The target is an HMA domain-containing protein from an unclassified Myroides.

Target sequence: MDHTTNQFKTNLNCSSCVGKVTADLNEALGEGQWTVDTSVSDKILTVKNTNVPAEEVVNVIKKKGFKAESL

Starting antibody Fv, numbered sequentially along each chain: VH: QVQLVQSGAEVRKPGASVTVSCKTSGYVAKRGRNVWVRQAPGQGLEWMGVIPSTFDFSYFAQKFKGRVTLTRDTSTSTVFMELSSLRSDDTAIYYCARRDFYDSSDSNSRPSDFWGQGTLVTVSS VL: DIVMTQSPLSLPVTPGEAASISCRSSQSLVSENGRTLLDWYLQKPGQSPQLLIYLASNRYTGVPHRFSGSGSGTEFTLKISRVEAEDVGVYYCMQSYNDYTFGQGTKVEIK

This is the structural model for those sequences.
């Protein structure tokens, strides 16, 4: 359970926004190791790869001009 | 054609360190992951760690934390694996591999998968 | 951690016959996106591993159609419909759900 609850509030407001970070997240975390729920107001990024520090996940998103905050 | 070319075989004594290099030639996608895997004589494949191509962090299998360092020199397209505090049971062939990820937001992303030729590291007294 | 268990560990085959290799994981490999994070590799004698099947059932580029993968959740199968001499080697399943864990390998050889 703890290893599957690493979540981040983001401003990835649409599928196009998610598309702009997809390659970076795949590289940093691995394919299938993350999802973004854009159907909720907070645009939650969920990360399964707990070997990557939360700070680095936030930096991946910020590098592309978006916001992310560890929950 | 993509090739991963690793440095040559090494012999070390227990307690020493070894560095294996892995140079990529040919076209690869800008984004990918370099993965290190080893294989002891007569044994199966064992994952050691990952270094992403464009990020400055790496992560490792728990067994190797504290002993493995992964670094990258982007100007030469080379990644390096250093294993310290060598023991005789570290004798193995060490492989580098590259998995490229092309931009896809769907659940069926197709990997590219390339492997080096392997580097025999022998640890003996 | 996820344990990958293959069977059989040794599989002597007659050329032209079918072969079947099983792989079991200690937990489901299905991600929240519905992807099954299981790959199959072949390591031919004296060679580096090569990818055969990704996401449980997709043949990698250049892999002959005699190779097929199936399964979901925790149980997976690699089948070779008619084994050829160049198919000898050690076959590994590998999970990428949280790290990269290989099964013990199945050695396929011509008898």
């Amino acid at each position: 359970m703890d290893h599957t609850t690493n979540q981040f509030k983001t401003n990835l407001n649409c599928s196009s926004c998610v598309g702009k970070v997809t390659a970076d997240l795949n590289e940093a975390l691995g394919e299938g190791q993350w999802t973004v729920d854009t159907s909720v107001s907070d645009k939650i990024l969920t990360v399964k790869n707990t070997n990557v520090p939360a700070e680095e996940v936030v930096n991946v998103i910020k590098k592309k001009g978006f916001k992310a905050e560890s929950l | 054609q993509v090739q991963l070319v690793q440095s040559g075989a090494e012999v070390r004594k227990p307690g020493a360190s070894v560095t294996v290099s892995c140079k990529t030639s040919g076209y690869v996608a800008k984004r990918g992951r370099n993965v290190w895997v080893r294989q002891a004589p007569g044994q199966g494949l064992e994952w050691m760690g990952v270094i992403p191509s464009t990020f400055d962090f790496s992560y490792f299998a728990q067994k190797f934390k504290g002993r493995v360092t992964l670094t990258r020199d982007t100007s030469t397209s080379t990644v390096f694996m250093e294993l310290s505090s060598l023991r005789s049971d570290d004798t193995a062939i060490y492989y580098c591999a590259r998995r490229d990820f092309y931009d896809s937001s769907d659940s069926n992303s197709r990997p590219s998968d390339f492997w080096g030729q392997g580097t025999l590291v022998t640890v003996s007294s | 951690d996820i344990v990958m268990t293959q069977s059989p560990l040794s599989l002597p085959v007659t050329p032209g016959e079918a072969a079947s290799i099983s792989c079991r994981s200690s937990q489901s490999l299905v991600s929240e996106n519905g992807r099954t994070l299981l790959d199959w590799y072949l390591q031919k004698p004296g060679q580096s591993p090569q990818l055969l099947i990704y996401l449980a059932s997709n043949r990698y580029t250049g892999v002959p159609h005699r190779f097929s993968g199936s399964g979901s959740g925790t149980e997976f199968t690699l089948k070779i419909s008619r084994v050829e001499a160049e198919d000898v080697g050690v076959y590994y399943c590998m999970q990428s759900y949280n790290d990269y864990t290989f099964g013990q390998g199945t050695k396929v050889e011509i008898k």

All structures and binding effects here are computed predictions, not experimental measurements.

## Candidate 1

With leucine in place of VH Pro52, isoleucine in place of both VH Ser53 and Phe55, and aspartate in place of VH Ser109, is predicted binding worse than the starting design's?

Yes, far worse, and no reliable pose emerges. Originally, VH Pro52 and Ser53 meet target Glu27, while VH Phe55 lies against target Asp24, Glu27, Ala28 and Val60. Reshaping CDR-H2 may spoil that fit.

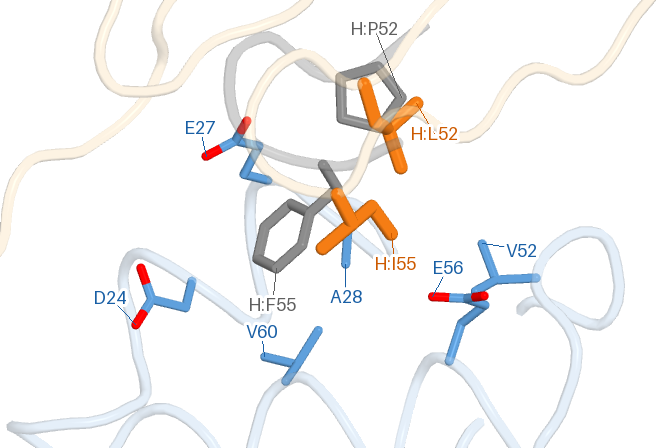
Isoleucine at VH 55 and leucine at VH 52 near target Glu27, Ala28 and Val60, with old side chains gray, new ones orange and target residues blue. In every panel, a dashed line is a polar contact in that particular model; the description keeps to bonds found in a majority of the models.

## Candidate 2

Which is predicted to bind more tightly, the incumbent or a candidate with lysine in place of VH Arg33, glutamine in place of Pro52, asparagine in place of Ser104 and leucine in place of Ser105, all in VH?

The incumbent, by far. VH Arg33 hydrogen-bonds to the backbone of target Glu27 and Ala28. Lysine keeps the charge without arginine's branched donor group, but the candidate's pose is too uncertain to assign blame.

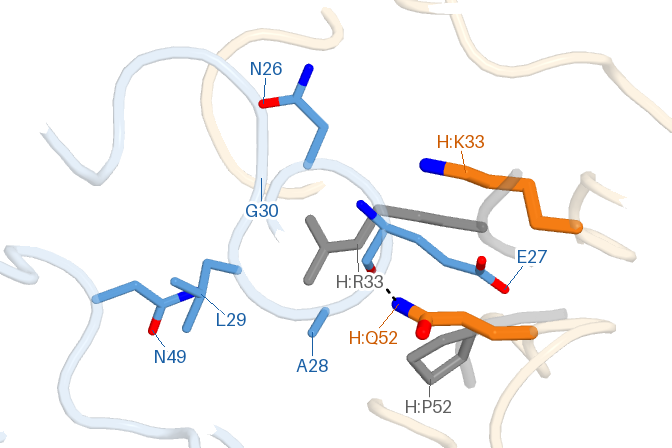
Lysine at VH 33 and glutamine at VH 52 near target Glu27 and Ala28.

## Candidate 3

Does predicted affinity rise or fall with glutamate in place of VH Arg33, glycine in place of VH Asp103, and arginine in place of both VL Leu37 and Tyr97?

It falls sharply, with no dependable pose. Glutamate would put negative charge beside target Glu27. The mutations also remove side chains that meet target Ala23 (VH Asp103) and Lys48 (VL Tyr97).

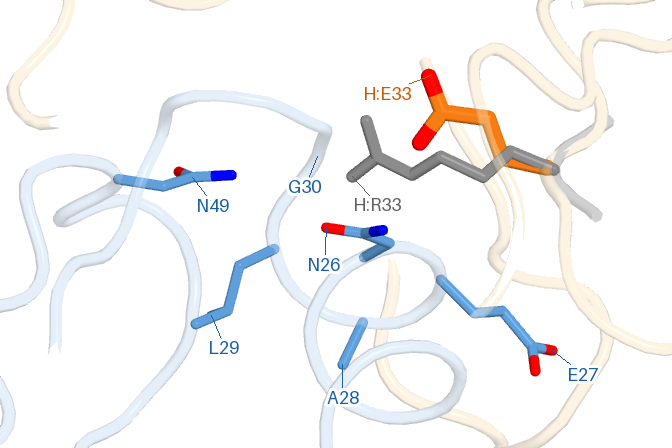
Glutamate at VH 33, overlaid on the earlier pose, near target Glu27 and Ala28.

## Candidate 4

Is the binder predicted to be worse with asparagine in place of VH Phe55, glutamine in place of VH Tyr59, tryptophan in place of VH Asp103 and histidine in place of VL Leu37?

Yes, and it docks differently. VH Asn55 now meets target Gly32 and Lys48, and VH Gln59 loses tyrosine's contacts with target Asn49, Asn51 and Val52. VH Trp103 and VL His37 reach target Glu27, apparently without making up for the lost CDR-H2 rings.

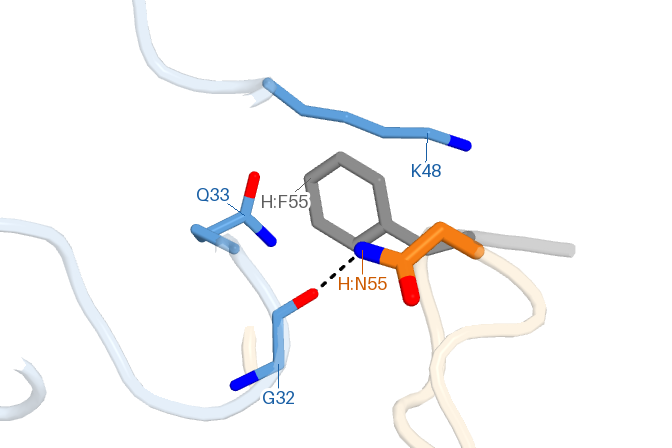
Asparagine at VH 55 near target Gly32 and Lys48, with the old binder overlaid on the new pose.

## Candidate 5

Consider isoleucine in place of VH Gly32, arginine in place of VH Ser104, threonine in place of VH Ser109 and histidine in place of VL Leu37. Does this candidate or the incumbent bind more tightly in the prediction?

The incumbent does. These positions at most graze the target, before and after, so the contacts leave the decline unexplained.

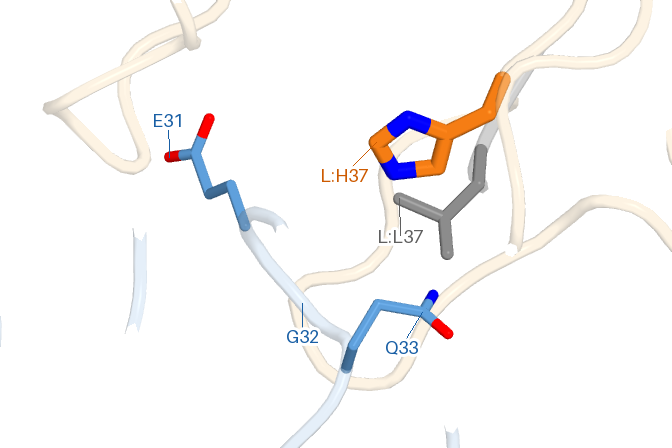
Histidine at VL 37 near target Glu31, Gly32 and Gln33.

## Candidate 6

Which way do serine in place of VH Arg33 and asparagine in place of VH Ser105 push predicted affinity?

Down. The short serine only brushes target Glu27, losing arginine's hydrogen bonds to the target backbone, which is the likelier cause. VH Asn105 adds only faint contact with target Gly19 and Lys20.

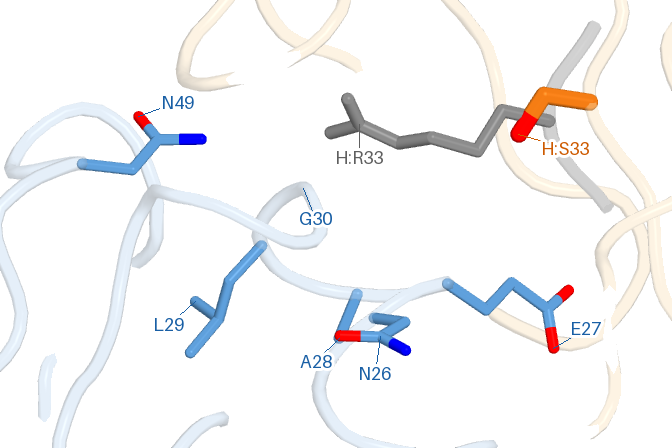
Serine at VH 33 near target Glu27 and Ala28.

## Candidate 7

Is binding expected to worsen with tyrosine in place of VH Pro52, lysine in place of VH Phe101, histidine in place of VL Asn33 and threonine in place of VL Tyr97?

Yes, greatly, and the pose is unresolved. The incumbent's VH Phe101 rests on target Asn26, Glu27 and Glu31. Lysine might seem suited to those acids, but any benefit is invisible in this combination.

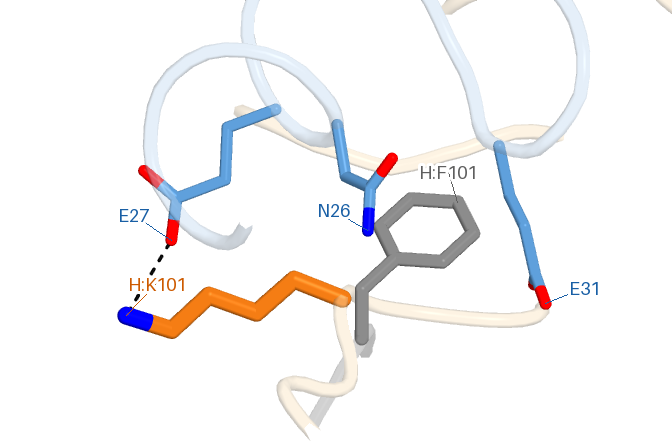
Lysine at VH 101 near target Asn26, Glu27 and Glu31.

## Candidate 8

Compare the incumbent with a candidate carrying glutamine in place of VH Pro52 and glycine in place of VL Asn33: which has the tighter predicted binding?

The incumbent; the candidate has no trustworthy pose. VL Asn33 only skims target Trp34 and Thr35, so suspicion falls on losing the proline, which sits against target Glu27.

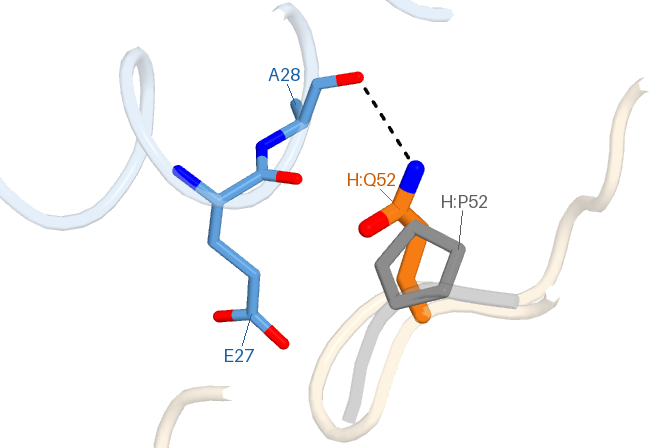
Glutamine at VH 52 near target Glu27 and Ala28.

## Candidate 9

Do serine in place of VL Glu32 and glutamine in place of VL Asn33 move predicted affinity up or down?

Up. In CDR-L1, serine gives up glutamate's packing against target Thr35 and Lys48, but the longer VL Gln33 hydrogen-bonds to target Asn26 and rests against Glu31. VL Ser31 gains a hydrogen bond to target Glu31, and VL Tyr97 shifts its backbone bond from target Gln33 to Gly32.

Neutral donors probably suit this acidic patch, outweighing lost contacts such as VH Arg33's bond to target Ala28. Both mutations carry forward in the new incumbent.

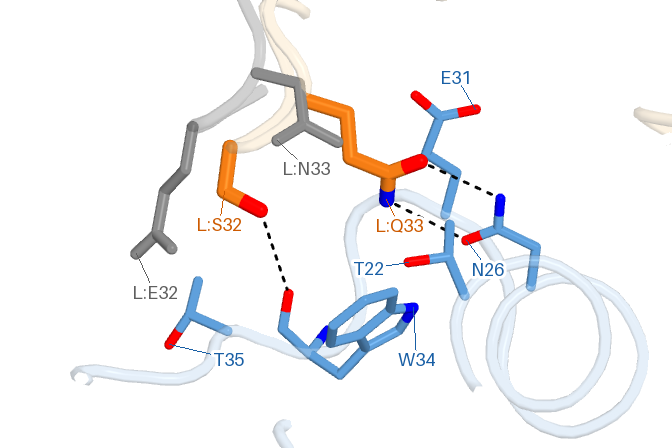
Serine at VL 32 and glutamine at VL 33 near target Asn26, Glu31 and Thr35, with the old binder overlaid on the new pose.

## Candidate 10

Do serine in place of VH Gly32 and alanine in place of VH Pro52 make a worse predicted binder?

Yes, much worse. Alanine still rests on target Glu27 and serine grazes it as glycine does, so contacts do not explain this. Glycine's flexibility or proline's rigidity may matter for loop shape.

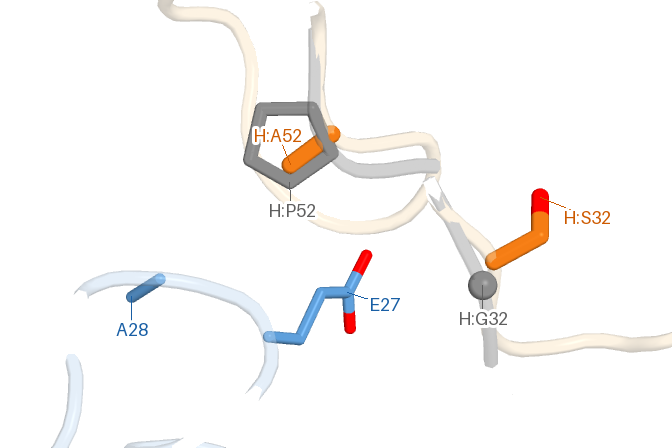
Alanine at VH 52 and serine at VH 32 near target Glu27 and Ala28.

## Candidate 11

With tyrosine in place of VL Leu37 and glycine in place of VL Tyr97, is the candidate or the incumbent predicted to bind more tightly?

The incumbent. VL Tyr37 covers target Gly32 as well as Glu31, but VL Gly97 loses the packing and backbone bond to target Gly32. The hydrogen bonds from VL Ser31 and Gln33 also vanish, suggesting that CDR-L1 is unsettled.

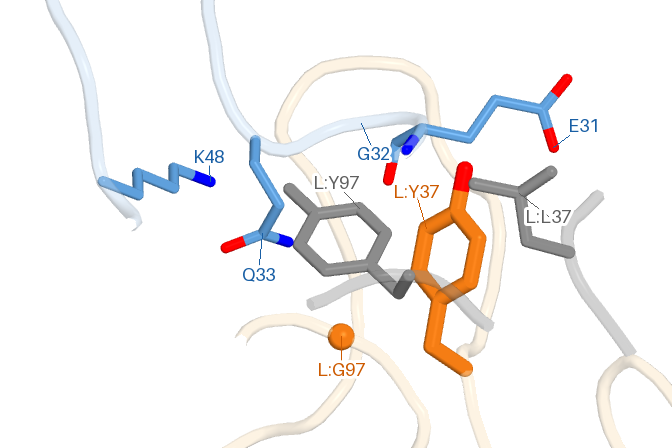
Glycine at VL 97 and tyrosine at VL 37 near target Glu31, Gly32 and Gln33.

## Candidate 12

Does phenylalanine in place of both VH Tyr59 and VL Tyr97 raise or lower predicted affinity?

Neither, it seems, and the incumbent stays. VH Phe59 keeps target Asn51 and Val52 and adds Ala28 and Asn49, while VL Phe97 keeps both contacts with target Gly32. The hydroxyls look dispensable.

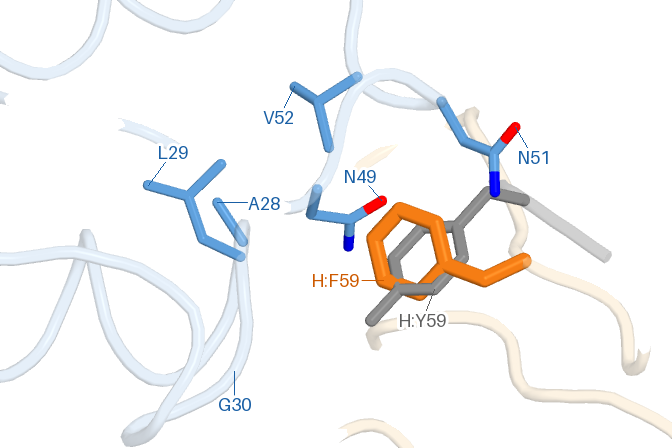
Phenylalanine at VH 59 near target Ala28, Asn49, Asn51 and Val52.

## Candidate 13

Is predicted binding worse with asparagine in place of VH Pro52, lysine in place of VH Ser53, serine in place of VH Phe101 and lysine in place of VL Arg35?

Yes, far worse. VH Asn52 still meets target Glu27, but VH Lys53 lacks serine's side-chain hydrogen bond to it. VH Ser101 loses the packing on target Asn26, and VL Lys35 loses the salt bridge to target Glu31. Positive charge alone seems insufficient for these acids.

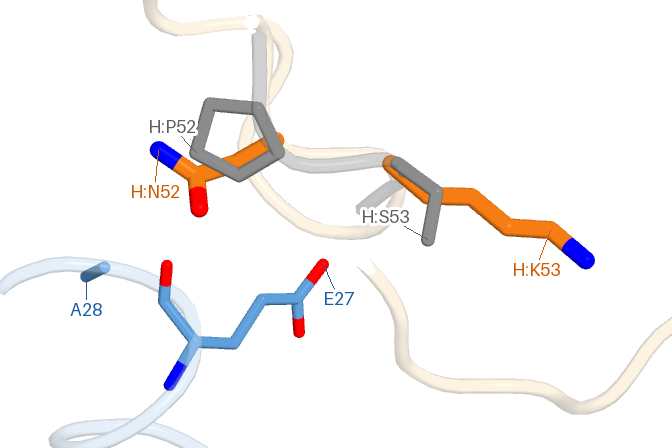
Asparagine at VH 52 and lysine at VH 53 near target Glu27 and Ala28.

## Candidate 14

Which is expected to bind more tightly, the incumbent or a candidate with tyrosine in place of Arg31, serine in place of Thr54, valine in place of Phe101 and aspartate in place of Ser105, all in VH?

The candidate. In CDR-H1, VH Arg31 forms salt bridges with target Asp24 and Glu27 but lies near the positive Lys64. Tyrosine hydrogen-bonds to both target Asp24 and Lys64, plausibly relieving repulsion.

VH Ser54 keeps threonine's hydrogen bonds to target Glu27, VH Val101 touches target Asn26 and Glu27, and VH Asp105 makes no steady contact. In CDR-H3, VH Tyr102 gains a backbone bond to target Asn26, and VH Ser104 settles against target Gly19 and Thr22. No mutation can claim sole credit, and all four enter the new incumbent.

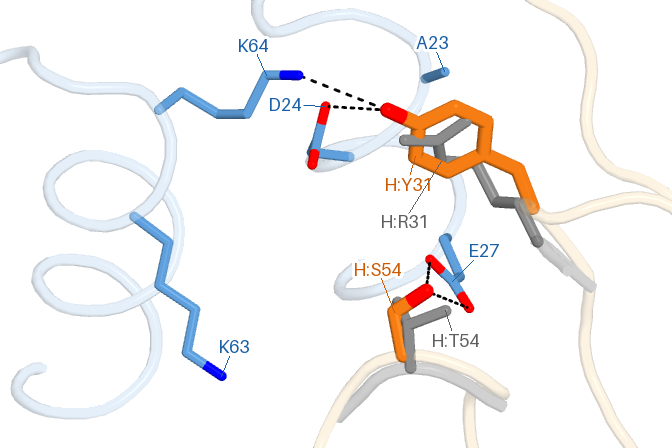
Tyrosine at VH 31 and serine at VH 54 near target Asp24, Glu27 and Lys64.

## Candidate 15

Where does predicted affinity go with arginine in place of VH Tyr31, isoleucine in place of VH Val101, proline in place of VH Tyr102 and asparagine in place of VL Asp99?

Down. Arginine brings positive charge back beside target Lys64, VH Ile101 trades target Asn26 for Ala23, and VH Pro102 loses the backbone bond to target Asn26. VL 99 has little contact either way.

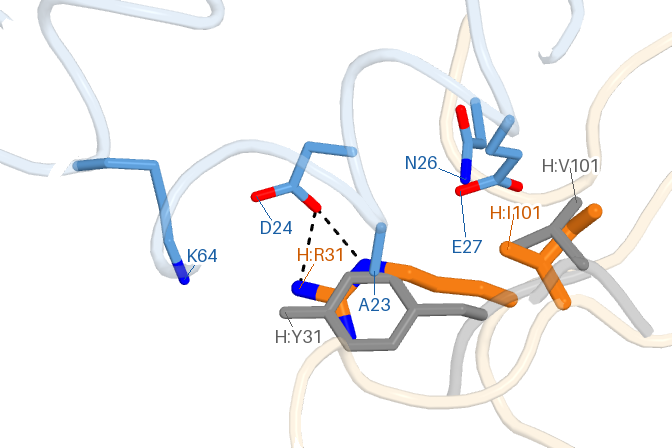
Arginine at VH 31 and isoleucine at VH 101 near target Asp24, Asn26 and Lys64.

## Candidate 16

Is the binder predicted to be worse with proline in place of VH Tyr102 and aspartate in place of VL Ser32?

Yes. VL Asp32 gains a salt bridge to target Lys48, but proline, which has no backbone NH, again loses the bond to target Asn26. VH Asp103 slips off target Ala23 in both proline candidates, suggesting a distorted CDR-H3.

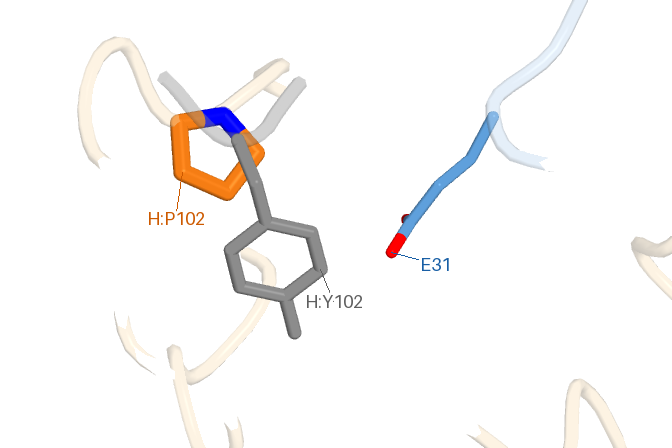
Proline at VH 102, shown with target Glu31.

## What the predictions favor

Candidate 14, which includes candidate 9's mutations, is the best overall. It is predicted to bind far better than the start, with a moderately confident interface.

Final sequence: VH: QVQLVQSGAEVRKPGASVTVSCKTSGYVAKYGRNVWVRQAPGQGLEWMGVIPSSFDFSYFAQKFKGRVTLTRDTSTSTVFMELSSLRSDDTAIYYCARRDVYDSDDSNSRPSDFWGQGTLVTVSS VL: DIVMTQSPLSLPVTPGEAASISCRSSQSLVSSQGRTLLDWYLQKPGQSPQLLIYLASNRYTGVPHRFSGSGSGTEFTLKISRVEAEDVGVYYCMQSYNDYTFGQGTKVEIK

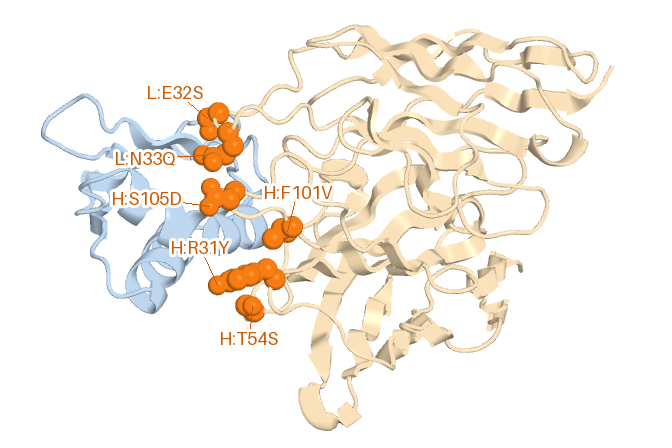
The final complex, with the target pale blue, the binder pale orange and side chains that differ from the start as orange spheres.

The predictions favor surrounding target Glu27 with VH Arg33, Pro52 and small hydroxyl residues at VH 53 and 54. Aromatic rings at VH 55, 57 and 59 cover target Ala28, Val52 and Val60, and neutral VH Tyr31 bridges target Asp24 and Lys64. Compact VH Val101 and the backbone of VH Tyr102 meet target Asn26. VL Ser31, Arg35 and Leu37 hold target Glu31, with an aromatic VL 97 against target Gly32 and neutral polar residues preferred at VL 32 and 33.

They disfavor replacing VH Arg33 or Pro52, stripping the rings from VH 55, VH 59 or VL 97, placing positive charge near target Lys64, and putting proline at VH 102. Each lesson is an inference, since no mutation is tested alone.